The target is acylphosphatase from Thermotogae: MRTVRIRVYGRVQGVGFRYYTLHTARILGITGYVRNEYDGSVEIVGTGEDASIDEFIQKVDRGPIRANISKCLIEELPEQHFTDFEVRY

The starting binder is a nanobody, numbered sequentially along its chain: EVKLVESGGGLVQPGGSLRLSCAASGFTFGPDYMGWYRQTPGKQRDLVADILRDGSAAYGDSVKGRFTISRDNTKNTVYLQMNSLKPEDTAVYYCAAHSYSDGDEPYWGQGTQVTVSS

In silico complex, binder last:
Amino acid sequence: MRTVRIRVYGRVQGVGFRYYTLHTARILGITGYVRNEYDGSVEIVGTGEDASIDEFIQKVDRGPIRANISKCLIEELPEQHFTDFEVRY
Amino acid sequence: EVKLVESGGGLVQPGGSLRLSCAASGFTFGPDYMGWYRQTPGKQRDLVADILRDGSAAYGDSVKGRFTISRDNTKNTVYLQMNSLKPEDTAVYYCAAHSYSDGDEPYWGQGTQVTVSS
């Protein structure tokens, strides 16, 4: 189990990114949250098994069909526990 | 104007089945994301199941193996087949639909009550 923060930049708000991420997290068994940031980026925090986290990162880096991702920053965090994956505001 | 119309809720005994439907209108090319959420009083809406345009489906842990989500893209309609219903499945079920070109928020239906009680 490990926890990552993913910060996604580009045309990533208003393109369904949060609900794409929710769907992806559920398929992969990732817990955590996704939210839009004031600077136009999307923040994702996810906890899961190592292989699931690796796949989650790959799918987030691809994004939904209408997103145009310019940069994706990944940061390892101290392990955190969540009960579910949610969209935050 | 986008409208979501849910149907199929009701009262059922434990172990029973219900099939929910949600018809979406007003989308030019149909929604990309469709899903079912449920809510009990005082709690947030919880994801029950969702499905993408390509048929990729995901489920909440408490409903895996009992519920099946599907969609008909020609009718812009999402379905939830609910089998082996339990009293803890009692909630208002909301349809959600989202076109990825329509901003950050999904559209929501009015909700349909599902009650599982003997």

All structures and binding effects here are predicted by computation, and none is measured.

Problem. The binder's Pro31, in CDR1, has no lasting contact with the target. Does isoleucine in place of Pro31 undermine what the starting design, our first reference, already does well?

Solution. No, it builds on it: predicted binding improves, and this variant becomes the reference. Ile31 makes no lasting contact either, but the binder's Ala58 now rests against target Ile27, and its Ser101 hydrogen-bonds to target Arg66. The benefit is presumably indirect.

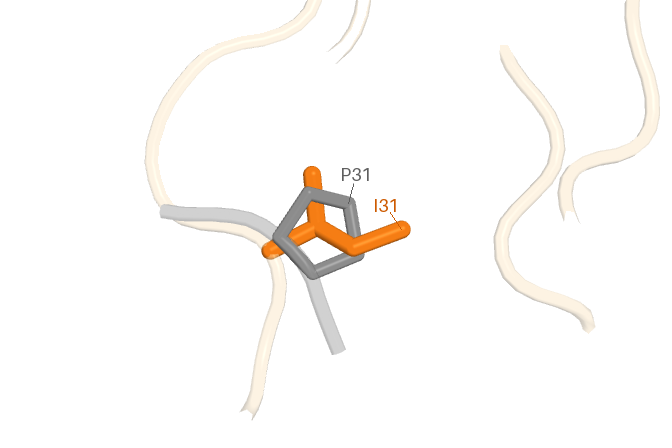
Isoleucine (orange) in place of Pro31 (gray), with no target residue (blue in other close-ups) near enough to draw. These views use one predicted model apiece and draw its polar contacts as dashes; the text counts only contacts that most of the models share.

Problem. The binder's Pro106, in CDR3, lies against target Tyr19. What does lysine in place of Pro106 do to affinity?

Solution. It leaves predicted affinity about the same, so the reference stands. Lys106 still lies against Tyr19, but the binder shifts. Its Tyr33 gains a hydrogen bond and its Asp50 a salt bridge to target Arg26, while some packing on target Gly16 and Ile27 disappears. The gains and losses may cancel.

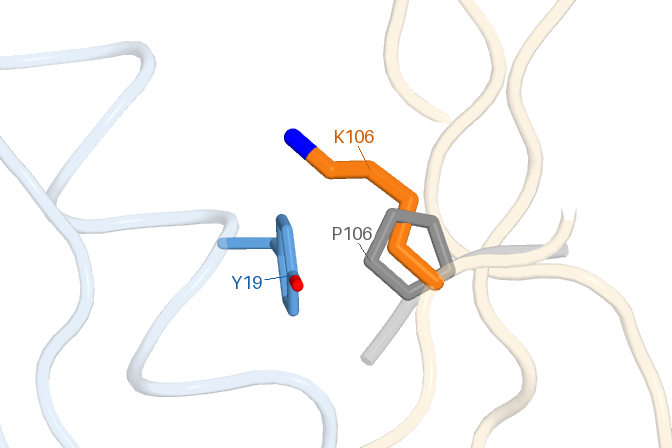
Lysine in place of Pro106 beside target Tyr19, with the old binder laid onto the new pose.

Problem. The binder's Ser56, in CDR2, hydrogen-bonds to target His23 through both backbone and side chain. With asparagine in place of Ser56, does the nanobody bind more or less avidly?

Solution. Much less avidly, by prediction, and serine stays. The variant has no reliable bound structure. Asparagine can also form hydrogen bonds, but it may be too large to make them so close to the target's helix.

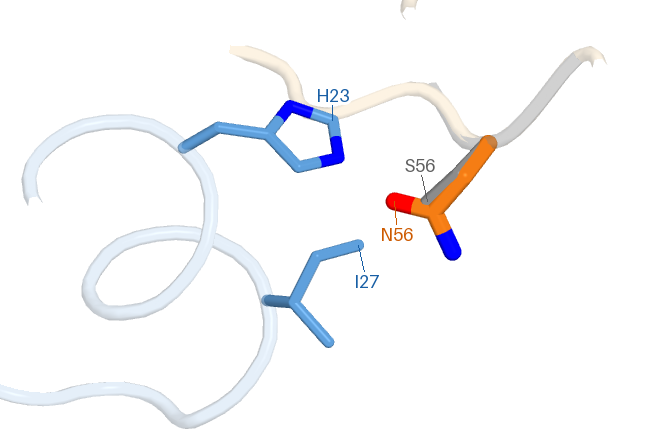
Asparagine in place of Ser56, laid onto the earlier pose, with target His23 and Ile27.

Problem. In CDR3, the binder's Glu105 forms a salt bridge with target Arg18 and a hydrogen bond to target Tyr89. Is the effect of valine in place of Glu105 on affinity positive, negative, or null?

Solution. Strongly negative in the prediction, and the mutation is dropped. The binder can no longer be placed with confidence. Valine is short and nonpolar, so the likely cause is the loss of the carboxylate that serves both partners.

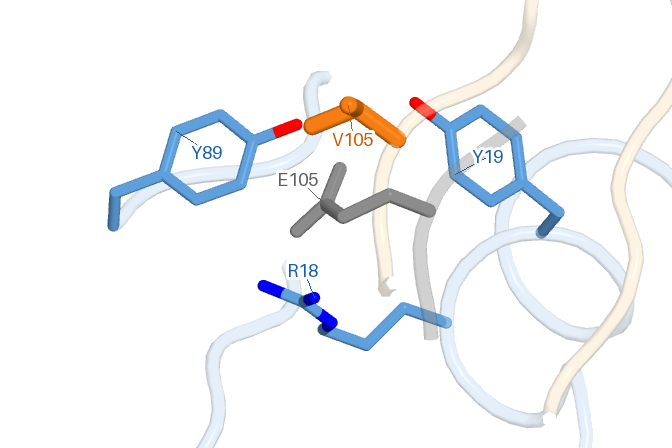
Valine in place of Glu105, with target Arg18, Tyr19 and Tyr89.

Problem. The binder's Gly103, in CDR3, only grazes Gly14 and Gly16 in a target loop. Would asparagine in place of Gly103 be a gain or a loss for binding?

Solution. A predicted loss, so the reference keeps glycine. No dependable pose emerges to show why. CDR3 may need glycine's backbone freedom here, or there may be little room for a side chain.

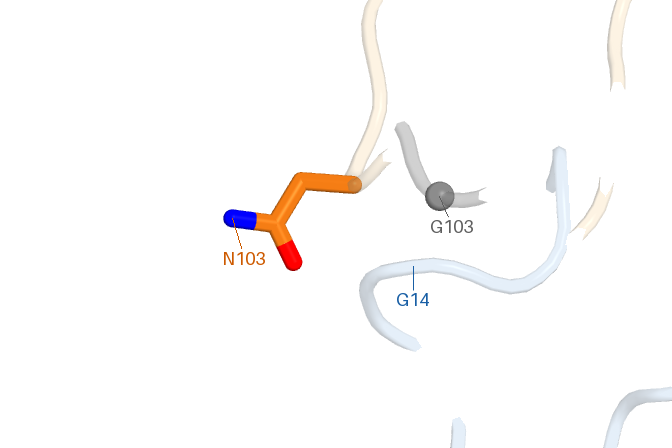
Asparagine in place of Gly103, with target Gly14.

Problem. The binder's Tyr100, in CDR3, nestles against target Val15, Gly16 and Pro64. If the variant with threonine in place of Tyr100 were made, would it lose grip?

Solution. Yes, its grip is expected to loosen, and it is set aside. Its position on the target becomes uncertain. Threonine retains a hydroxyl but is probably too small to span these target loops as a ring does.

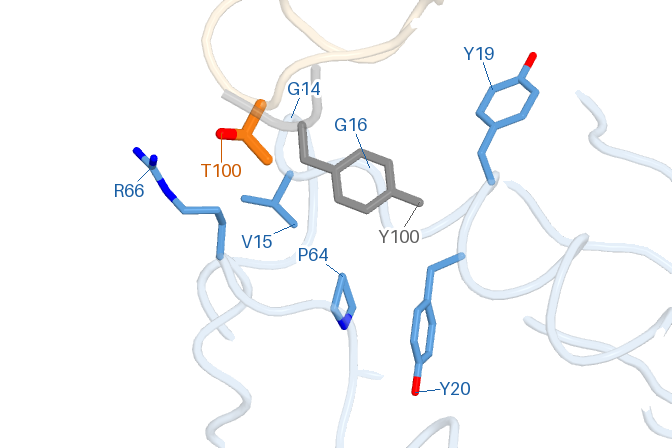
Threonine in place of Tyr100, with target residues including Val15, Gly16 and Pro64.

Problem. This step puts arginine in place of Ala57 and phenylalanine in place of Tyr100. The binder's Ala57, in CDR2, just brushes target His23 and Ile27, while Tyr100 covers target Val15, Gly16 and Pro64. Does the pair undermine what the reference does well?

Solution. No, it builds on it with a large predicted gain, and both mutations enter the reference. Arg57 stays at the margin, and Phe100 keeps the old ring's partners. Elsewhere, the binder's Asp104 gains a salt bridge to target Arg18 and its Ser56 settles against His23, while its Ala58 leaves Ile27. The largely nonpolar patch may prefer a ring without a hydroxyl, but neither mutation can be credited separately.

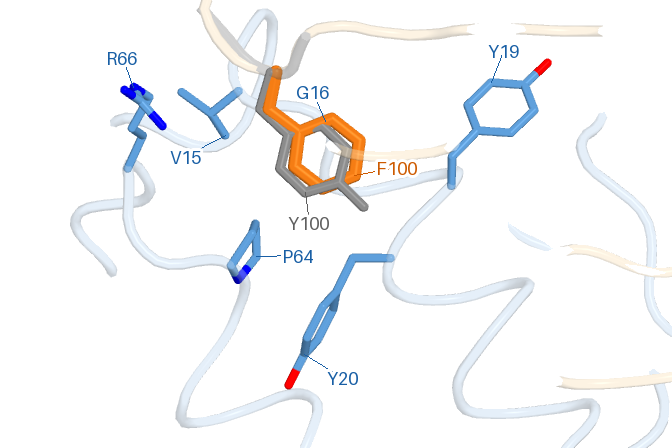
Phenylalanine in place of Tyr100, with target residues including Val15, Gly16, Tyr20 and Pro64.

Problem. The binder's Tyr33, in CDR1, leans on target Tyr19. It may seem a basic question, but what does phenylalanine in place of Tyr33 do to affinity?

Solution. It sharply reduces predicted affinity, and tyrosine stays. No convincing complex forms in the model. Only the hydroxyl is removed, which suggests that it matters, yet it has no hydrogen bond to the target in the reference. The contacts do not explain this loss.

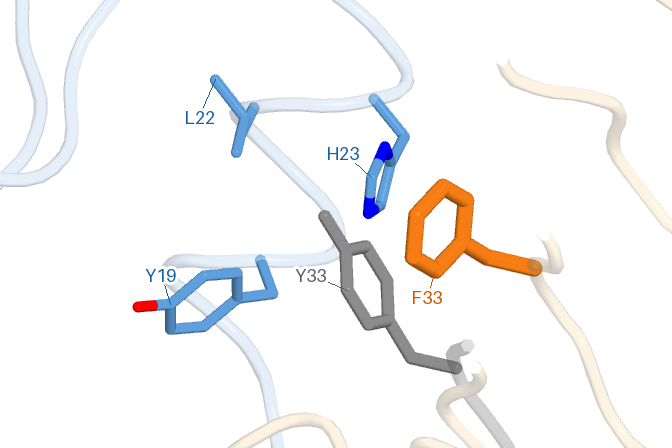
Phenylalanine in place of Tyr33, with target Tyr19, Leu22 and His23.

Problem. The binder's Asp50, in CDR2, touches and hydrogen-bonds to target His23, while its Glu105 holds target Arg18 and Tyr89. With leucine in place of both Asp50 and Glu105, does the nanobody bind more or less avidly?

Solution. Far less avidly, the prediction suggests, and neither mutation is kept. The pose is unresolved. Leucine cannot reproduce the polar bonds of either acid. Given the earlier valine result, losing Glu105 could be enough, though the share due to position 50 is unknown.

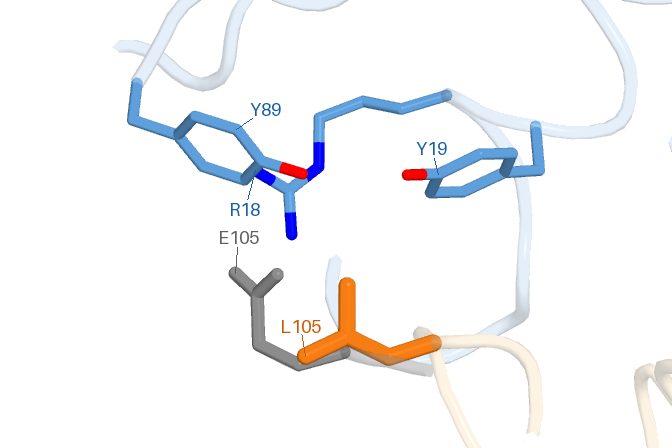
Leucine in place of Glu105, with target Arg18, Tyr19 and Tyr89.

Problem. The binder's Phe100 sits on target Val15, Gly16 and Pro64. Is the effect of valine in place of Phe100 positive, negative, or null?

Solution. Negative, with a large fall in computed affinity, so Phe100 remains. Val100 touches target Val15 and Arg66 but no longer covers Gly16 or Pro64. The binder's Ser101 also lets go of Arg66, and its framework Leu47 parts from target Leu22. Together with the threonine result, this suggests that the site needs a broad ring and that nonpolar character alone is insufficient.

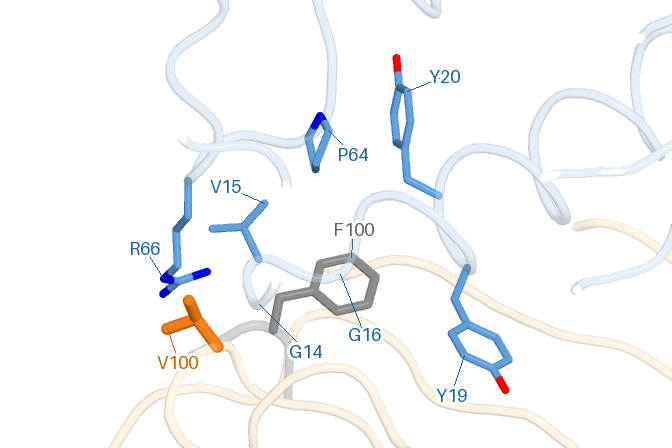
Valine in place of Phe100, with target residues including Val15, Gly16, Pro64 and Arg66.

Problem. The binder's Arg57 skims target His23 and Ile27, and its Pro106 rests on target Tyr19. Would leucine in place of Arg57, together with phenylalanine in place of Pro106, be a gain or a loss?

Solution. A large predicted loss, and the reference is unchanged. The modelled arrangement is too uncertain to read. Phenylalanine may crowd Tyr19 or alter a loop shape that proline supports, but removing Arg57 could also contribute.

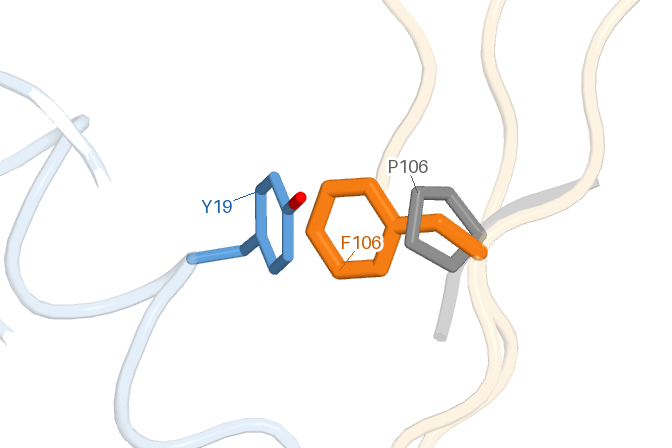
Phenylalanine in place of Pro106, laid onto the earlier pose, with target Tyr19.

Problem. The binder's Leu52, in CDR2, presses against target His23. Would a variant with methionine in place of Leu52 lose grip?

Solution. No, its predicted grip tightens, and it becomes the reference. Met52 meets the same histidine, with no contacts changing elsewhere. Its flexible, sulfur-containing side chain may fit the ring more closely, although the contacts alone do not show why it helps.

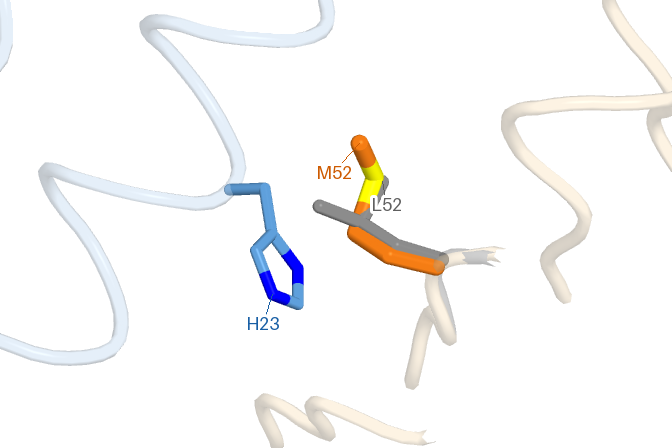
Methionine in place of Leu52, with target His23.

Problem. The binder's Tyr33 still lies against target Tyr19. Does valine in place of Tyr33 undermine what the reference does well?

Solution. Yes, it severely undermines predicted binding and is discarded. Val33 loses Tyr19 and only grazes target His23. The binder's Ser56 loses its packing and backbone hydrogen bond to His23, and its Leu47 leaves target Leu22. New contacts with target Ile27 and Gly16 do not compensate. Since phenylalanine also fares badly, both ring and hydroxyl seem to matter.

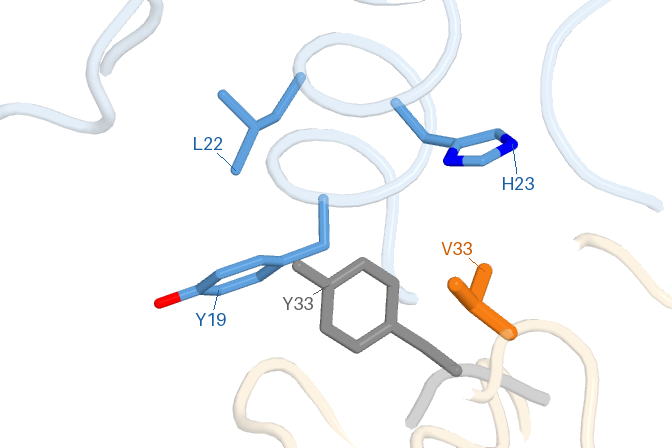
Valine in place of Tyr33, with target Tyr19, Leu22 and His23.

Problem. In the current reference, the binder's Gly103 makes only glancing contact with target Gly14. What does aspartate in place of Gly103 do to affinity?

Solution. It reduces computed affinity, so glycine stays. Asp103 finds no steady partner on the target. Neutral asparagine also loses here, so giving up glycine's small size or flexibility is a likelier cause than the added charge.

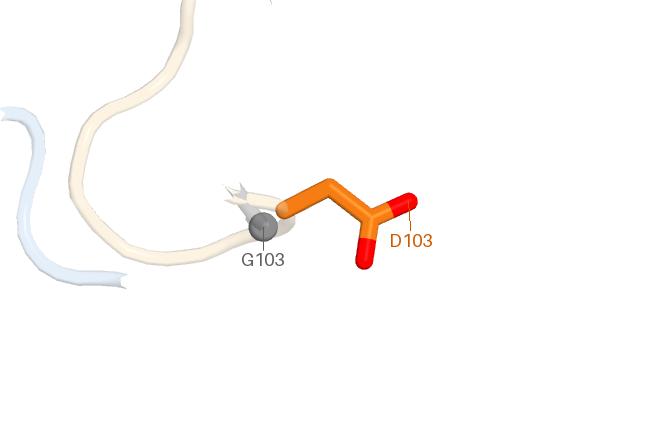
Aspartate in place of Gly103, with no target residue near enough to draw.

Problem. The binder's Asp50 both touches target His23 and hydrogen-bonds to it. With serine in place of Asp50, does the nanobody bind more or less avidly?

Solution. Apparently neither: predicted binding is about the same, and the reference keeps aspartate. Ser50 preserves the hydrogen bond. Packing against His23 is lost at binder positions 50 and 56 but gained at Ala58. The hydrogen bond may therefore matter more than the negative charge.

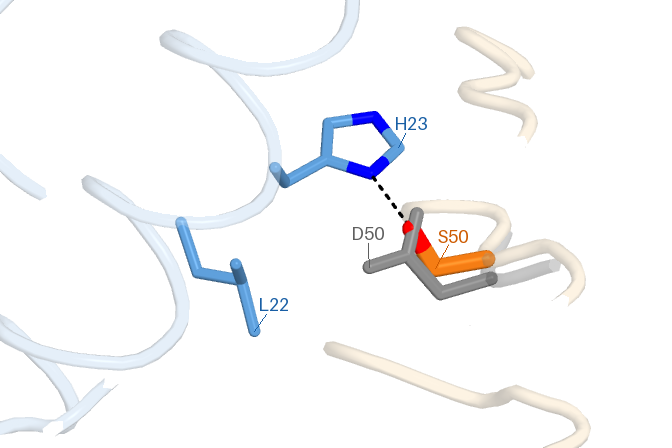
Serine in place of Asp50, with target Leu22 and His23.

Problem. This step returns to the binder's Pro106, whose ring meets target Tyr19. Is the effect of threonine in place of Pro106 positive, negative, or null?

Solution. Strongly negative for predicted affinity, and proline is retained. Thr106 hydrogen-bonds to Tyr19, but its neighbors suffer. The binder's Asp104 loses its packing on target Gly14 and its backbone hydrogen bond to target Arg18, and its Glu105 loses the salt bridge to Arg18. Proline probably helps position these acids. It is not indispensable, since lysine is tolerated in a shifted pose, perhaps because its long carbon chain can still lie against Tyr19.

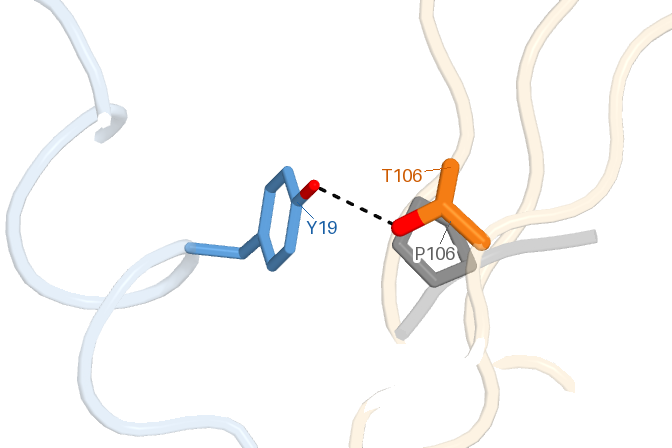
Threonine in place of Pro106, with target Tyr19.

The best design overall carries Ile31, Met52, Arg57 and Phe100. It is predicted to bind far better than the starting nanobody, with a confidently modelled interface.

Its sequence is: EVKLVESGGGLVQPGGSLRLSCAASGFTFGIDYMGWYRQTPGKQRDLVADIMRDGSRAYGDSVKGRFTISRDNTKNTVYLQMNSLKPEDTAVYYCAAHSFSDGDEPYWGQGTQVTVSS

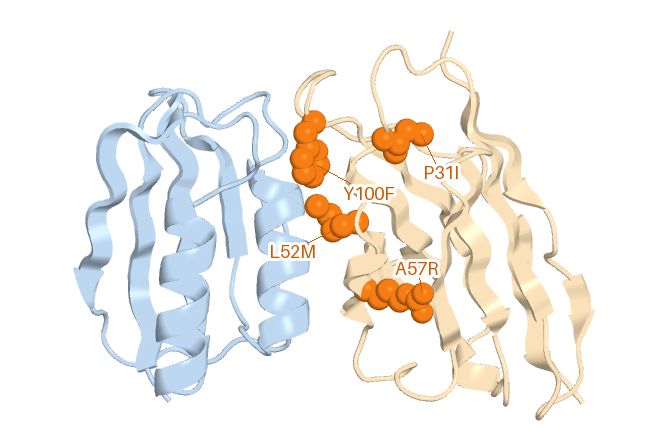
The final complex, with the target pale blue, the binder pale orange and the side chains that differ from the start as orange spheres.

For this target, the predictions favor an aromatic ring at binder position 100, where phenylalanine covers target Val15, Gly16, Tyr20 and Pro64. They also favor acids around target Arg18: the binder's Asp104 and Glu105 both form salt bridges to it, and hydrogen-bond to target Asn36 and Tyr89 respectively. Glycine at 103 and proline at 106 appear to support this stretch of CDR3.

Along the target's helix, the predictions favor tyrosine at binder position 33 and nonpolar packing from position 106, both against Tyr19. Target His23 is best served by methionine at 52, serine at 56 and a small hydrogen-bonding residue, aspartate or serine, at 50. The binder's Ile31 seems to help indirectly, while Arg57 is supported only in combination with Phe100.

The predictions argue against small branched side chains at binder positions 33, 100 and 106, nonpolar ones at 105, asparagine at 56, and asparagine or aspartate at 103. They also caution against treating all tyrosines alike: phenylalanine belongs to the best design at position 100, yet brings a large predicted loss at position 33.